Fitting a nanobody to a fungal LYR protein

The binder covers a helical face of a Complex 1 LYR protein domain-containing protein from saccharomyceta, where leucines, isoleucines and aromatic rings lie among positively charged arginines. The binder is a nanobody, which reaches the surface with its loops CDR1, CDR2 and CDR3. All structures and binding effects here come from computer prediction, not from experiments.

Target: MTKLSGLQKEVLALYRGWIRMTYRKPRETRPHFLSYIHEEFGKYRDLPRKDFTTVEHLLRVGNKRLKMYSSPDLKDVH

Starting binder: DVQLVESGGGLVHPGGSLRLSCAASGRTDGIHDMGWFRQAPGKDREFVAAILWWVGLEYYADSVQGRFTISRDNDKNSVYLQMNSLKPEDTAVYYCAARRVTLDDDDDRDLIYWGRGTQVTVSS

Folding the sequences together gives this model.
Amino acid sequence: MTKLSGLQKEVLALYRGWIRMTYRKPRETRPHFLSYIHEEFGKYRDLPRKDFTTVEHLLRVGNKRLKMYSSPDLKDVH
Amino acid sequence: DVQLVESGGGLVHPGGSLRLSCAASGRTDGIHDMGWFRQAPGKDREFVAAILWWVGLEYYADSVQGRFTISRDNDKNSVYLQMNSLKPEDTAVYYCAARRVTLDDDDDRDLIYWGRGTQVTVSS
Repeated sequence: MTKLSGLQKEVLALYRGWIRMTYRKPRETRPHFLSYIHEEFGKYRDLPRKDFTTVEHLLRVGNKRLKMYSSPDLKDVH
Repeated sequence: DVQLVESGGGLVHPGGSLRLSCAASGRTDGIHDMGWFRQAPGKDREFVAAILWWVGLEYYADSVQGRFTISRDNDKNSVYLQMNSLKPEDTAVYYCAARRVTLDDDDDRDLIYWGRGTQVTVSS
């Protein structure tokens, strides 16, 4: 239908937001954030095709956590 | 700066296969996705495929879904595009692209780098 689905575009935007947030964190803790991102976005890889409900749930949780993790006071996640 | 070098293009008959490679060098820290775009004569550059570097998620244009596969090799800072079941409409110059994070708080756009391109021709 489209070149990228609306949900695919939202997942891409969320990922880029998490990566940008990570590179604003102290260089020493960035690997911890990258590990977290790897685990969270790995959940998308194993989904059945057309499981849009789970994708929408993951997007809601991911966006909420991105806002929380973006706080300048949050330096590390282990 | 980031340098992107494509290889693997060529001439192939319809139904054939090619594998494109793109190697990144230079300031590669902060690259967070890489992918392929293509441009046929007289047309705009169009998205083909991308891979989210840190998580390995792959995205494809509808026109290539099921025929093309993007993959990565972290050790070589490289991405590949396996192109199967090629059609004459796949004829184009294929460009590697990479997005690198910027640390400028006032600018939420990433830096985009382009390779020189490699020609793929699908013809009888």

Numbering runs sequentially along each chain, not by an antibody scheme. Every mutation is in the binder and is made on the running best, initially the starting design.

The first variant is L52->I/G56->T, in CDR2. L52 rests on the target's L12 and Y15, and the backbone of G56 hydrogen-bonds to target R45. Is this an upgrade?

Prediction: No, a large downgrade. The binder can no longer be placed with confidence. Both new side chains branch near the backbone and may crowd the loop, but neither can be blamed individually.

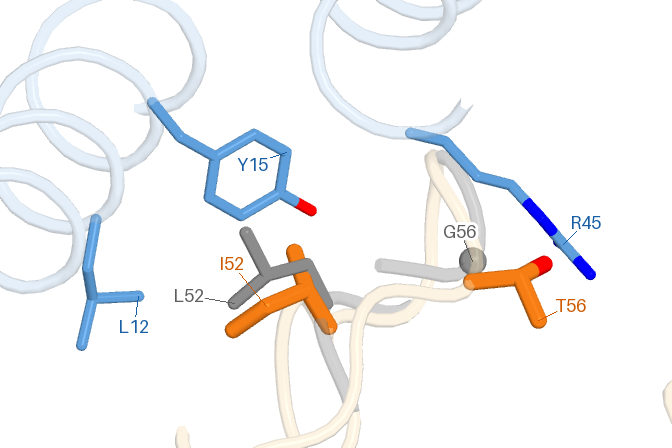
L52->I/G56->T near target L12, Y15 and R45, with old side chains gray, new ones orange and target residues blue. Dashes in these pictures mark polar contacts in a single prediction; the discussion ignores those that don't recur across predictions.

L103, in CDR3, lies against target Y23. Does L103->V give better affinity than the running best has?

Prediction: No, about equal affinity. Valine still reaches Y23 and binder V101 picks up target I19, so leucine's extra length seems unnecessary.

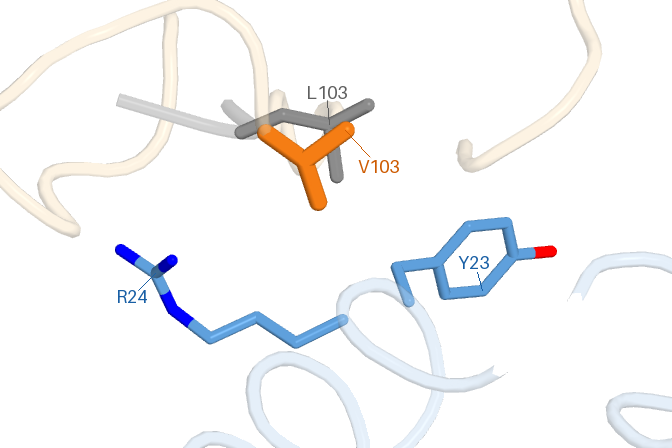
L103->V beside target Y23 and R24.

G30, in CDR1, grazes target Y23, while Y59, in CDR2, leans on target Q8. Would G30->R/Y59->N hurt binding?

Prediction: No, likely no real effect. The binder adopts a different pose, with R30 against target I19 and N59 hydrogen-bonded to the backbone of target K3. These contacts may offset what is lost.

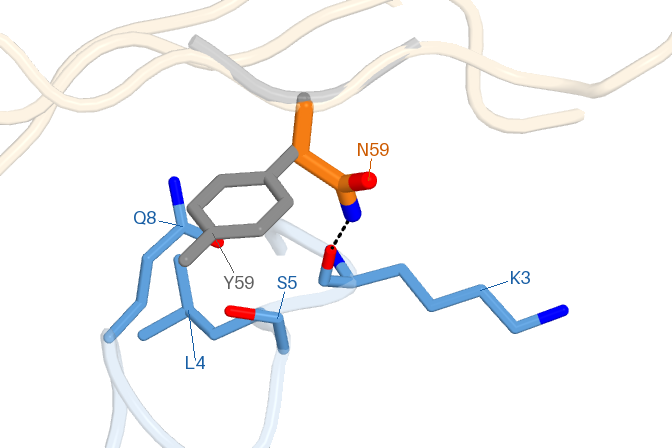
Y59->N near target K3, L4, S5 and Q8, with the old binder overlaid on the new pose.

L103->D puts a charge where leucine meets target Y23. True or false: the binder no longer binds as well as the running best.

Prediction: False; it binds about as well. Aspartate makes no lasting contact with the target, which suggests that this position contributes little.

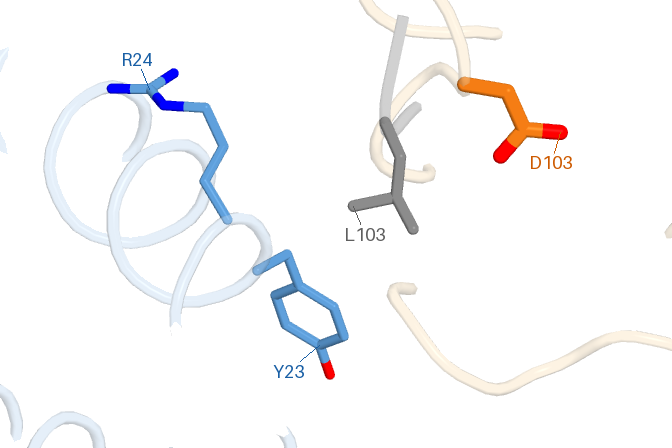
L103->D beside target Y23 and R24.

L52->R replaces the leucine resting on target L12 and Y15. Is this variant a gain, a loss or neutral for binding?

Prediction: Loss. The pose changes, and arginine only brushes target Q8 and L12. A long, charged side chain probably suits this hydrophobic patch poorly.

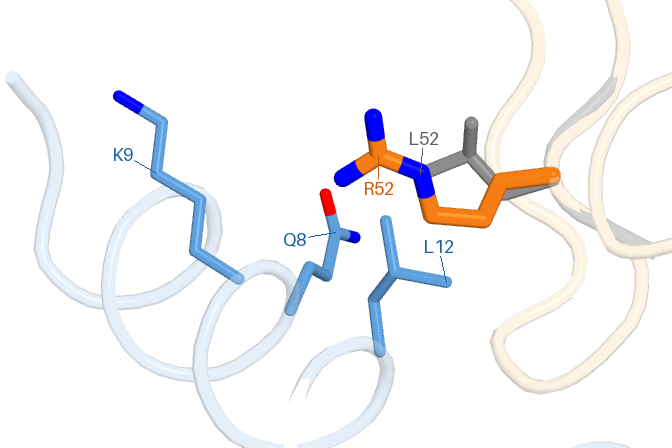
L52->R near target Q8, K9 and L12, with the old binder overlaid on the new pose.

W53, in CDR2, hardly meets target Y15, while V101, in CDR3, sits against target R20 and Y23. What would you expect from W53->I/V101->Y?

Prediction: Expect roughly unchanged binding. I53 stays at the margin and Y101 touches the same residues as valine did, so the added ring appears to bring little in this pairing.

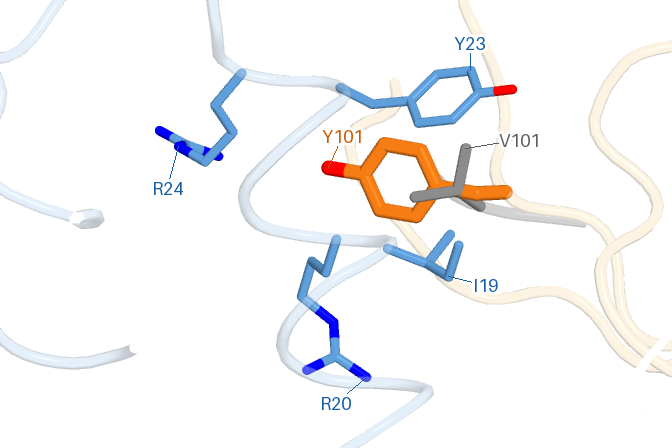
V101->Y among target I19, R20, Y23 and R24.

G56->D adds an acidic side chain where the binder's backbone hydrogen-bonds to target R45. Is it an upgrade?

Prediction: Yes, an upgrade, and this variant becomes the running best. The backbone bond remains, and no new contact at this position explains the gain. A negative charge beside the positive R45 is a plausible reason.

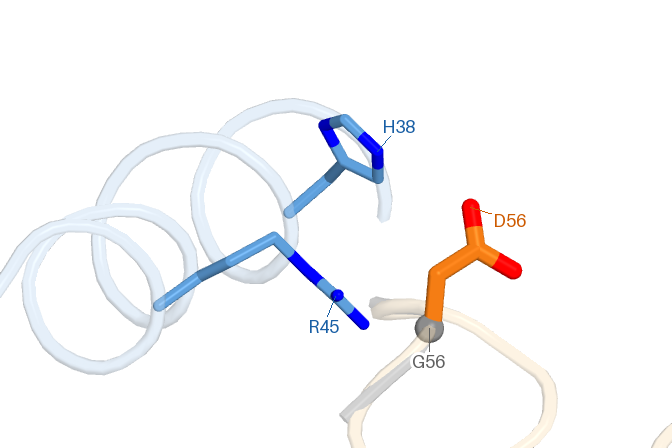
G56->D beside target H38 and R45.

V55, in CDR2, nestles among target Y15, I37 and F41. Does V55->I improve affinity over the running best?

Prediction: No, poorer affinity. Isoleucine keeps those partners and gains a backbone hydrogen bond to R45, and binder V101 meets target R20, but binder L57 loses F41. The pocket may be too snug for an extra carbon without disturbing a neighbor.

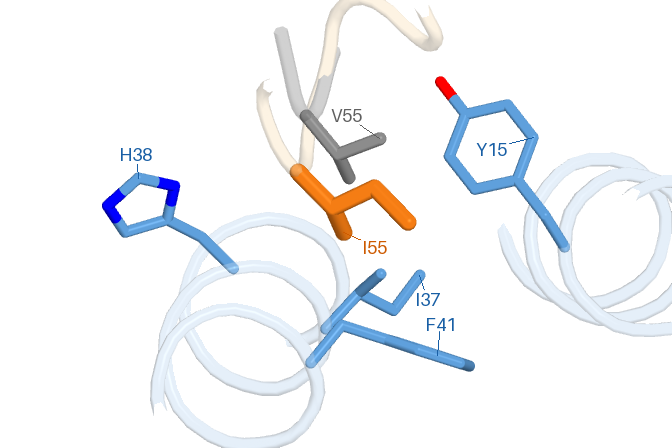
V55->I among target Y15, I37, H38 and F41.

W54, in CDR2, covers target I19 and L34, and its backbone hydrogen-bonds to target Y15. Would W54->Y hurt binding?

Prediction: No, likely no real effect. Tyrosine preserves these contacts and adds a hydrogen bond to target Y23. Either ring seems adequate here, and the running best keeps tryptophan.

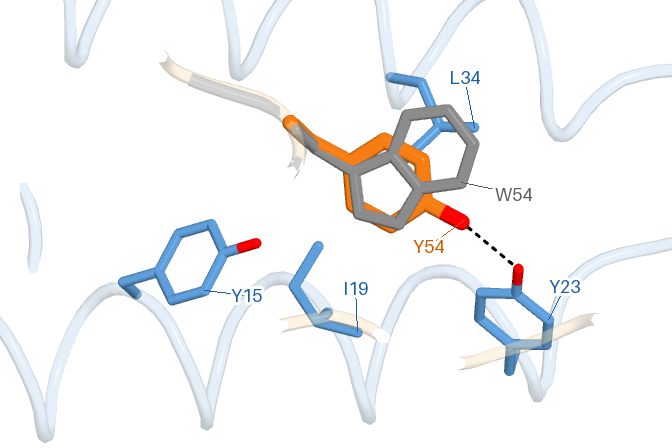
W54->Y among target Y15, I19, Y23 and L34.

In the running best, D108 of CDR3 lies against target R24 and forms a salt bridge with it. True or false: with D108->Q, the binder binds less well.

Prediction: False; binding is about the same. Glutamine hydrogen-bonds to R24 instead, so a negative charge does not appear essential here.

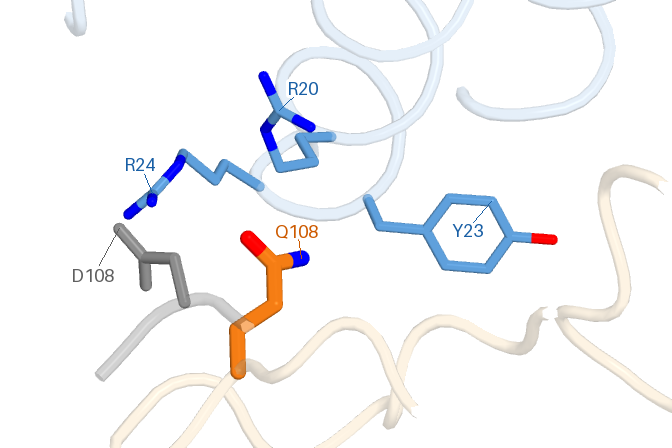
D108->Q near target R20, Y23 and R24, with the old binder overlaid on the new pose.

W54->Y/D108->T changes both the ring over target I19 and L34 and the salt-bridge partner of target R24. Gain, loss or neutral?

Prediction: Gain, and both mutations enter the running best. Y54 keeps tryptophan's contacts. T108 fits against target R20, Y23 and R24, hydrogen-bonding to R24 and the backbone of R20. Binder V101 gains target I19 and R20, while binder L103 leaves Y23 and W53 loses a backbone bond to Y15. Since W54->Y alone was neutral, threonine's close fit is the likelier cause, though it may need the tyrosine.

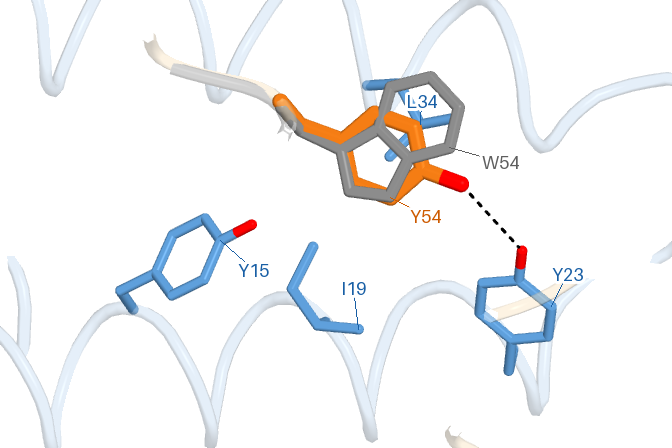
W54->Y, part of the double mutation, among target Y15, I19, Y23 and L34.

Y59 now rests on target L12. What would you expect from Y59->N by itself?

Prediction: Expect weaker binding, likely. Asparagine only skims target Q8, and probably cannot replace the ring's hydrophobic surface. Its earlier neutral showing came with a second mutation and a different pose.

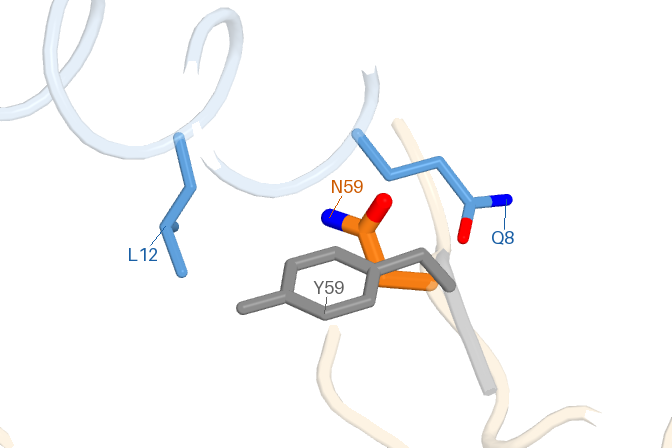
Y59->N near target Q8 and L12.

V101 currently touches target I19, R20 and Y23, while R109, also in CDR3, just grazes R20. Is V101->L/R109->E an upgrade?

Prediction: No, a downgrade. Leucine keeps valine's partners, but glutamate finds no stable contact despite the target's arginines. Binder L103 regains Y23, while T108 loses it and Y59 loses L12. The loops may be settling less well, though the responsible mutation is unclear.

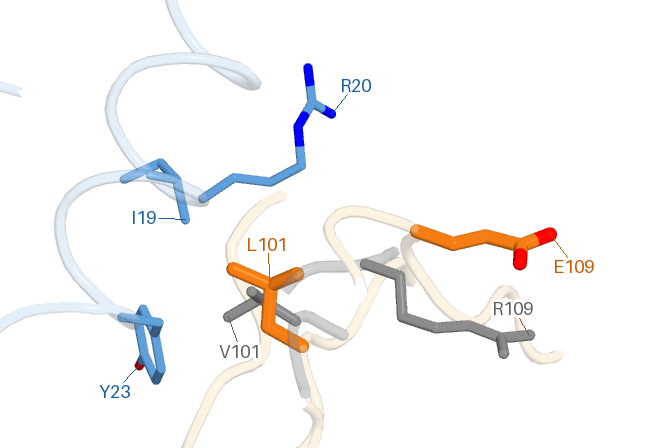
V101->L/R109->E near target I19, R20 and Y23.

Y54 covers target I19 and L34, with a backbone hydrogen bond to Y15. Does Y54->S give better affinity?

Prediction: No, poorer affinity. Serine keeps that bond and makes further contact with Y15, but leaves I19 and L34, and binder D56 loses its backbone bond to R45. The site seems to need a large ring's coverage, which polar contact does not replace.

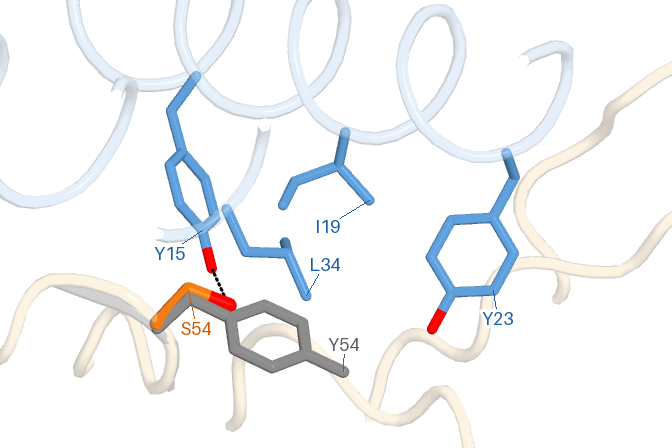
Y54->S among target Y15, I19, Y23 and L34.

H32, in CDR1, lies against target Y15 and I19, with a backbone hydrogen bond to Y15. Would H32->M hurt binding?

Prediction: No, it should help, and this variant becomes the running best. Methionine keeps the backbone bond and lies along target R16 and I19, probably because its flexible, nonpolar chain suits isoleucine and the carbon stem of arginine. Hydrogen bonds appear from the binder's G30 and W53 backbones to Y23 and Y15, respectively, and from D56 to target H38. These seem to outweigh contacts lost by binder Y59, V101 and T108.

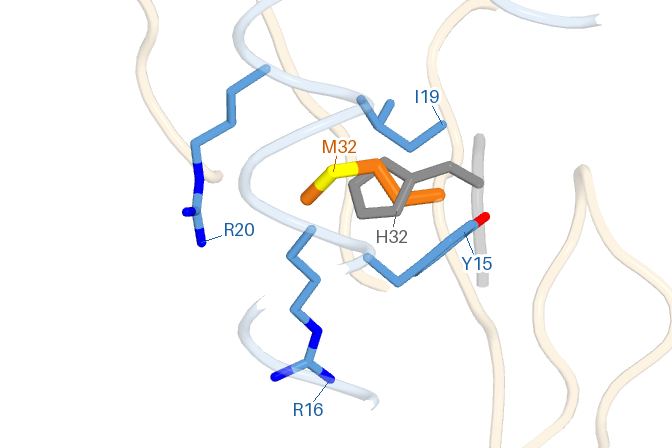
H32->M among target Y15, R16, I19 and R20.

V101 now sits against target R20 and Y23. True or false: with V101->S, the binder no longer binds as well.

Prediction: True, it binds less well. Serine scarcely reaches R20, and binder T108 loses its packing against R20 and R24. Binder L103 returns to Y23 and R99 moves away from the like-charged R20, but these shifts apparently cannot make up for valine's nonpolar surface.

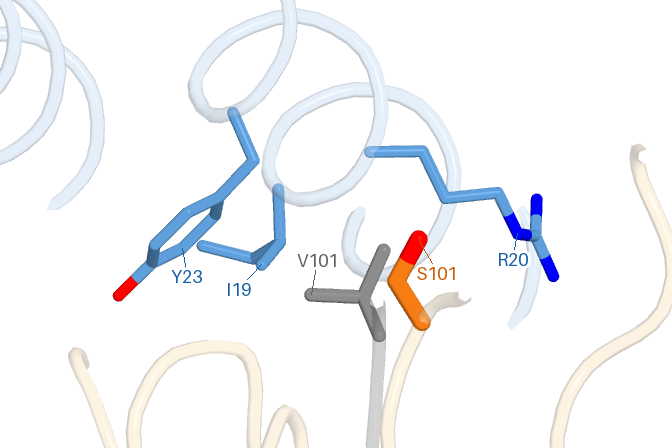
V101->S near target I19, R20 and Y23.

V101->W puts a much larger side chain at the same spot against target R20 and Y23. Gain, loss or neutral?

Prediction: Loss. Tryptophan touches both residues, yet binder T108 again comes away from R20 and R24, and R99 from R20. Bulk may displace the rest of CDR3, although tyrosine was tolerated alongside W53->I before T108 was present.

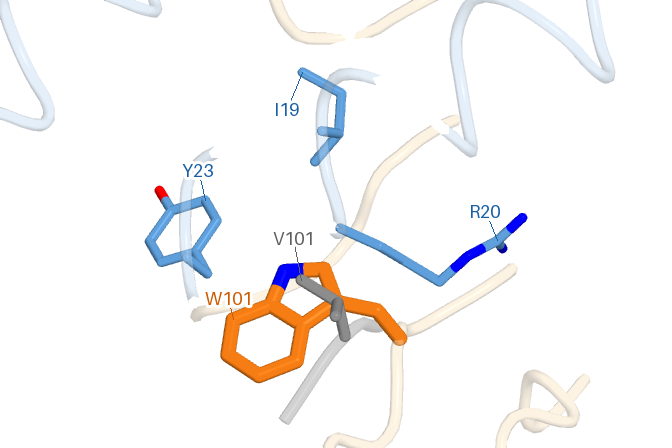
V101->W near target I19, R20 and Y23.

L57, in CDR2, is tucked against target F41, Y44 and R45. What would you expect from L57->N?

Prediction: Expect weaker binding, likely. Asparagine makes only glancing contact with them. Binder Y54 and V55 gain contact with Y15 and H38, respectively, but L52 loses L12 and D56 loses its bond to H38. A polar amide is probably a poor match for this aromatic patch.

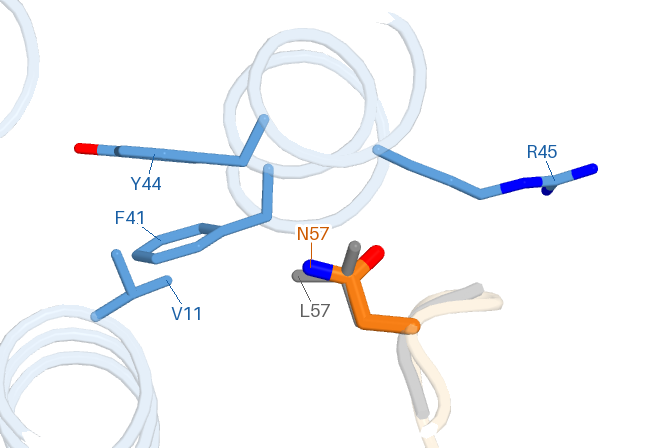
L57->N near target V11, F41, Y44 and R45.

The best design overall carries H32->M/W54->Y/G56->D/D108->T. It is predicted to bind far better than the starting design, and its interface is modelled with confidence.

Final binder: DVQLVESGGGLVHPGGSLRLSCAASGRTDGIMDMGWFRQAPGKDREFVAAILWYVDLEYYADSVQGRFTISRDNDKNSVYLQMNSLKPEDTAVYYCAARRVTLDDDDTRDLIYWGRGTQVTVSS

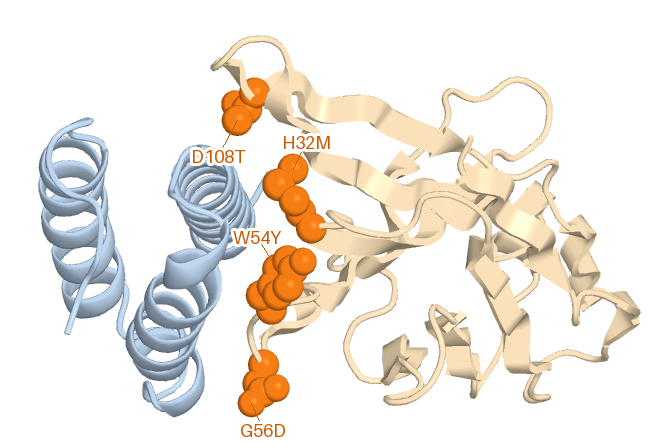
The final complex, with the target pale blue, the binder pale orange and the side chains that differ from the start as orange spheres.

The predictions favor a binder whose CDR2 closely covers the target's hydrophobic face. That means leucine at 52 on target L12 and Y15, an aromatic ring at 54 over I19 and L34, valine at 55 among Y15, I37 and F41, leucine at 57 against F41 and Y44, and tyrosine at 59 near Q8 and V11. Methionine at 32 extends the coverage to R16 and I19. In CDR3, valine at 101 and threonine at 108, the latter seen only with Y54, fit the patch around target R20, Y23 and R24, while position 103 appears forgiving.

Acidic residues are favored at particular places. Binder D56 sits by target H38 and R45, and D33 and D110, never varied, form salt bridges with target R16 and R20. Charge alone seems insufficient, since acids at 103 and 109 find no partner. The predictions argue against polar or charged replacements on the hydrophobic face, extra bulk at 55, serine or tryptophan at 101, and the pairing of isoleucine at 52 with threonine at 56.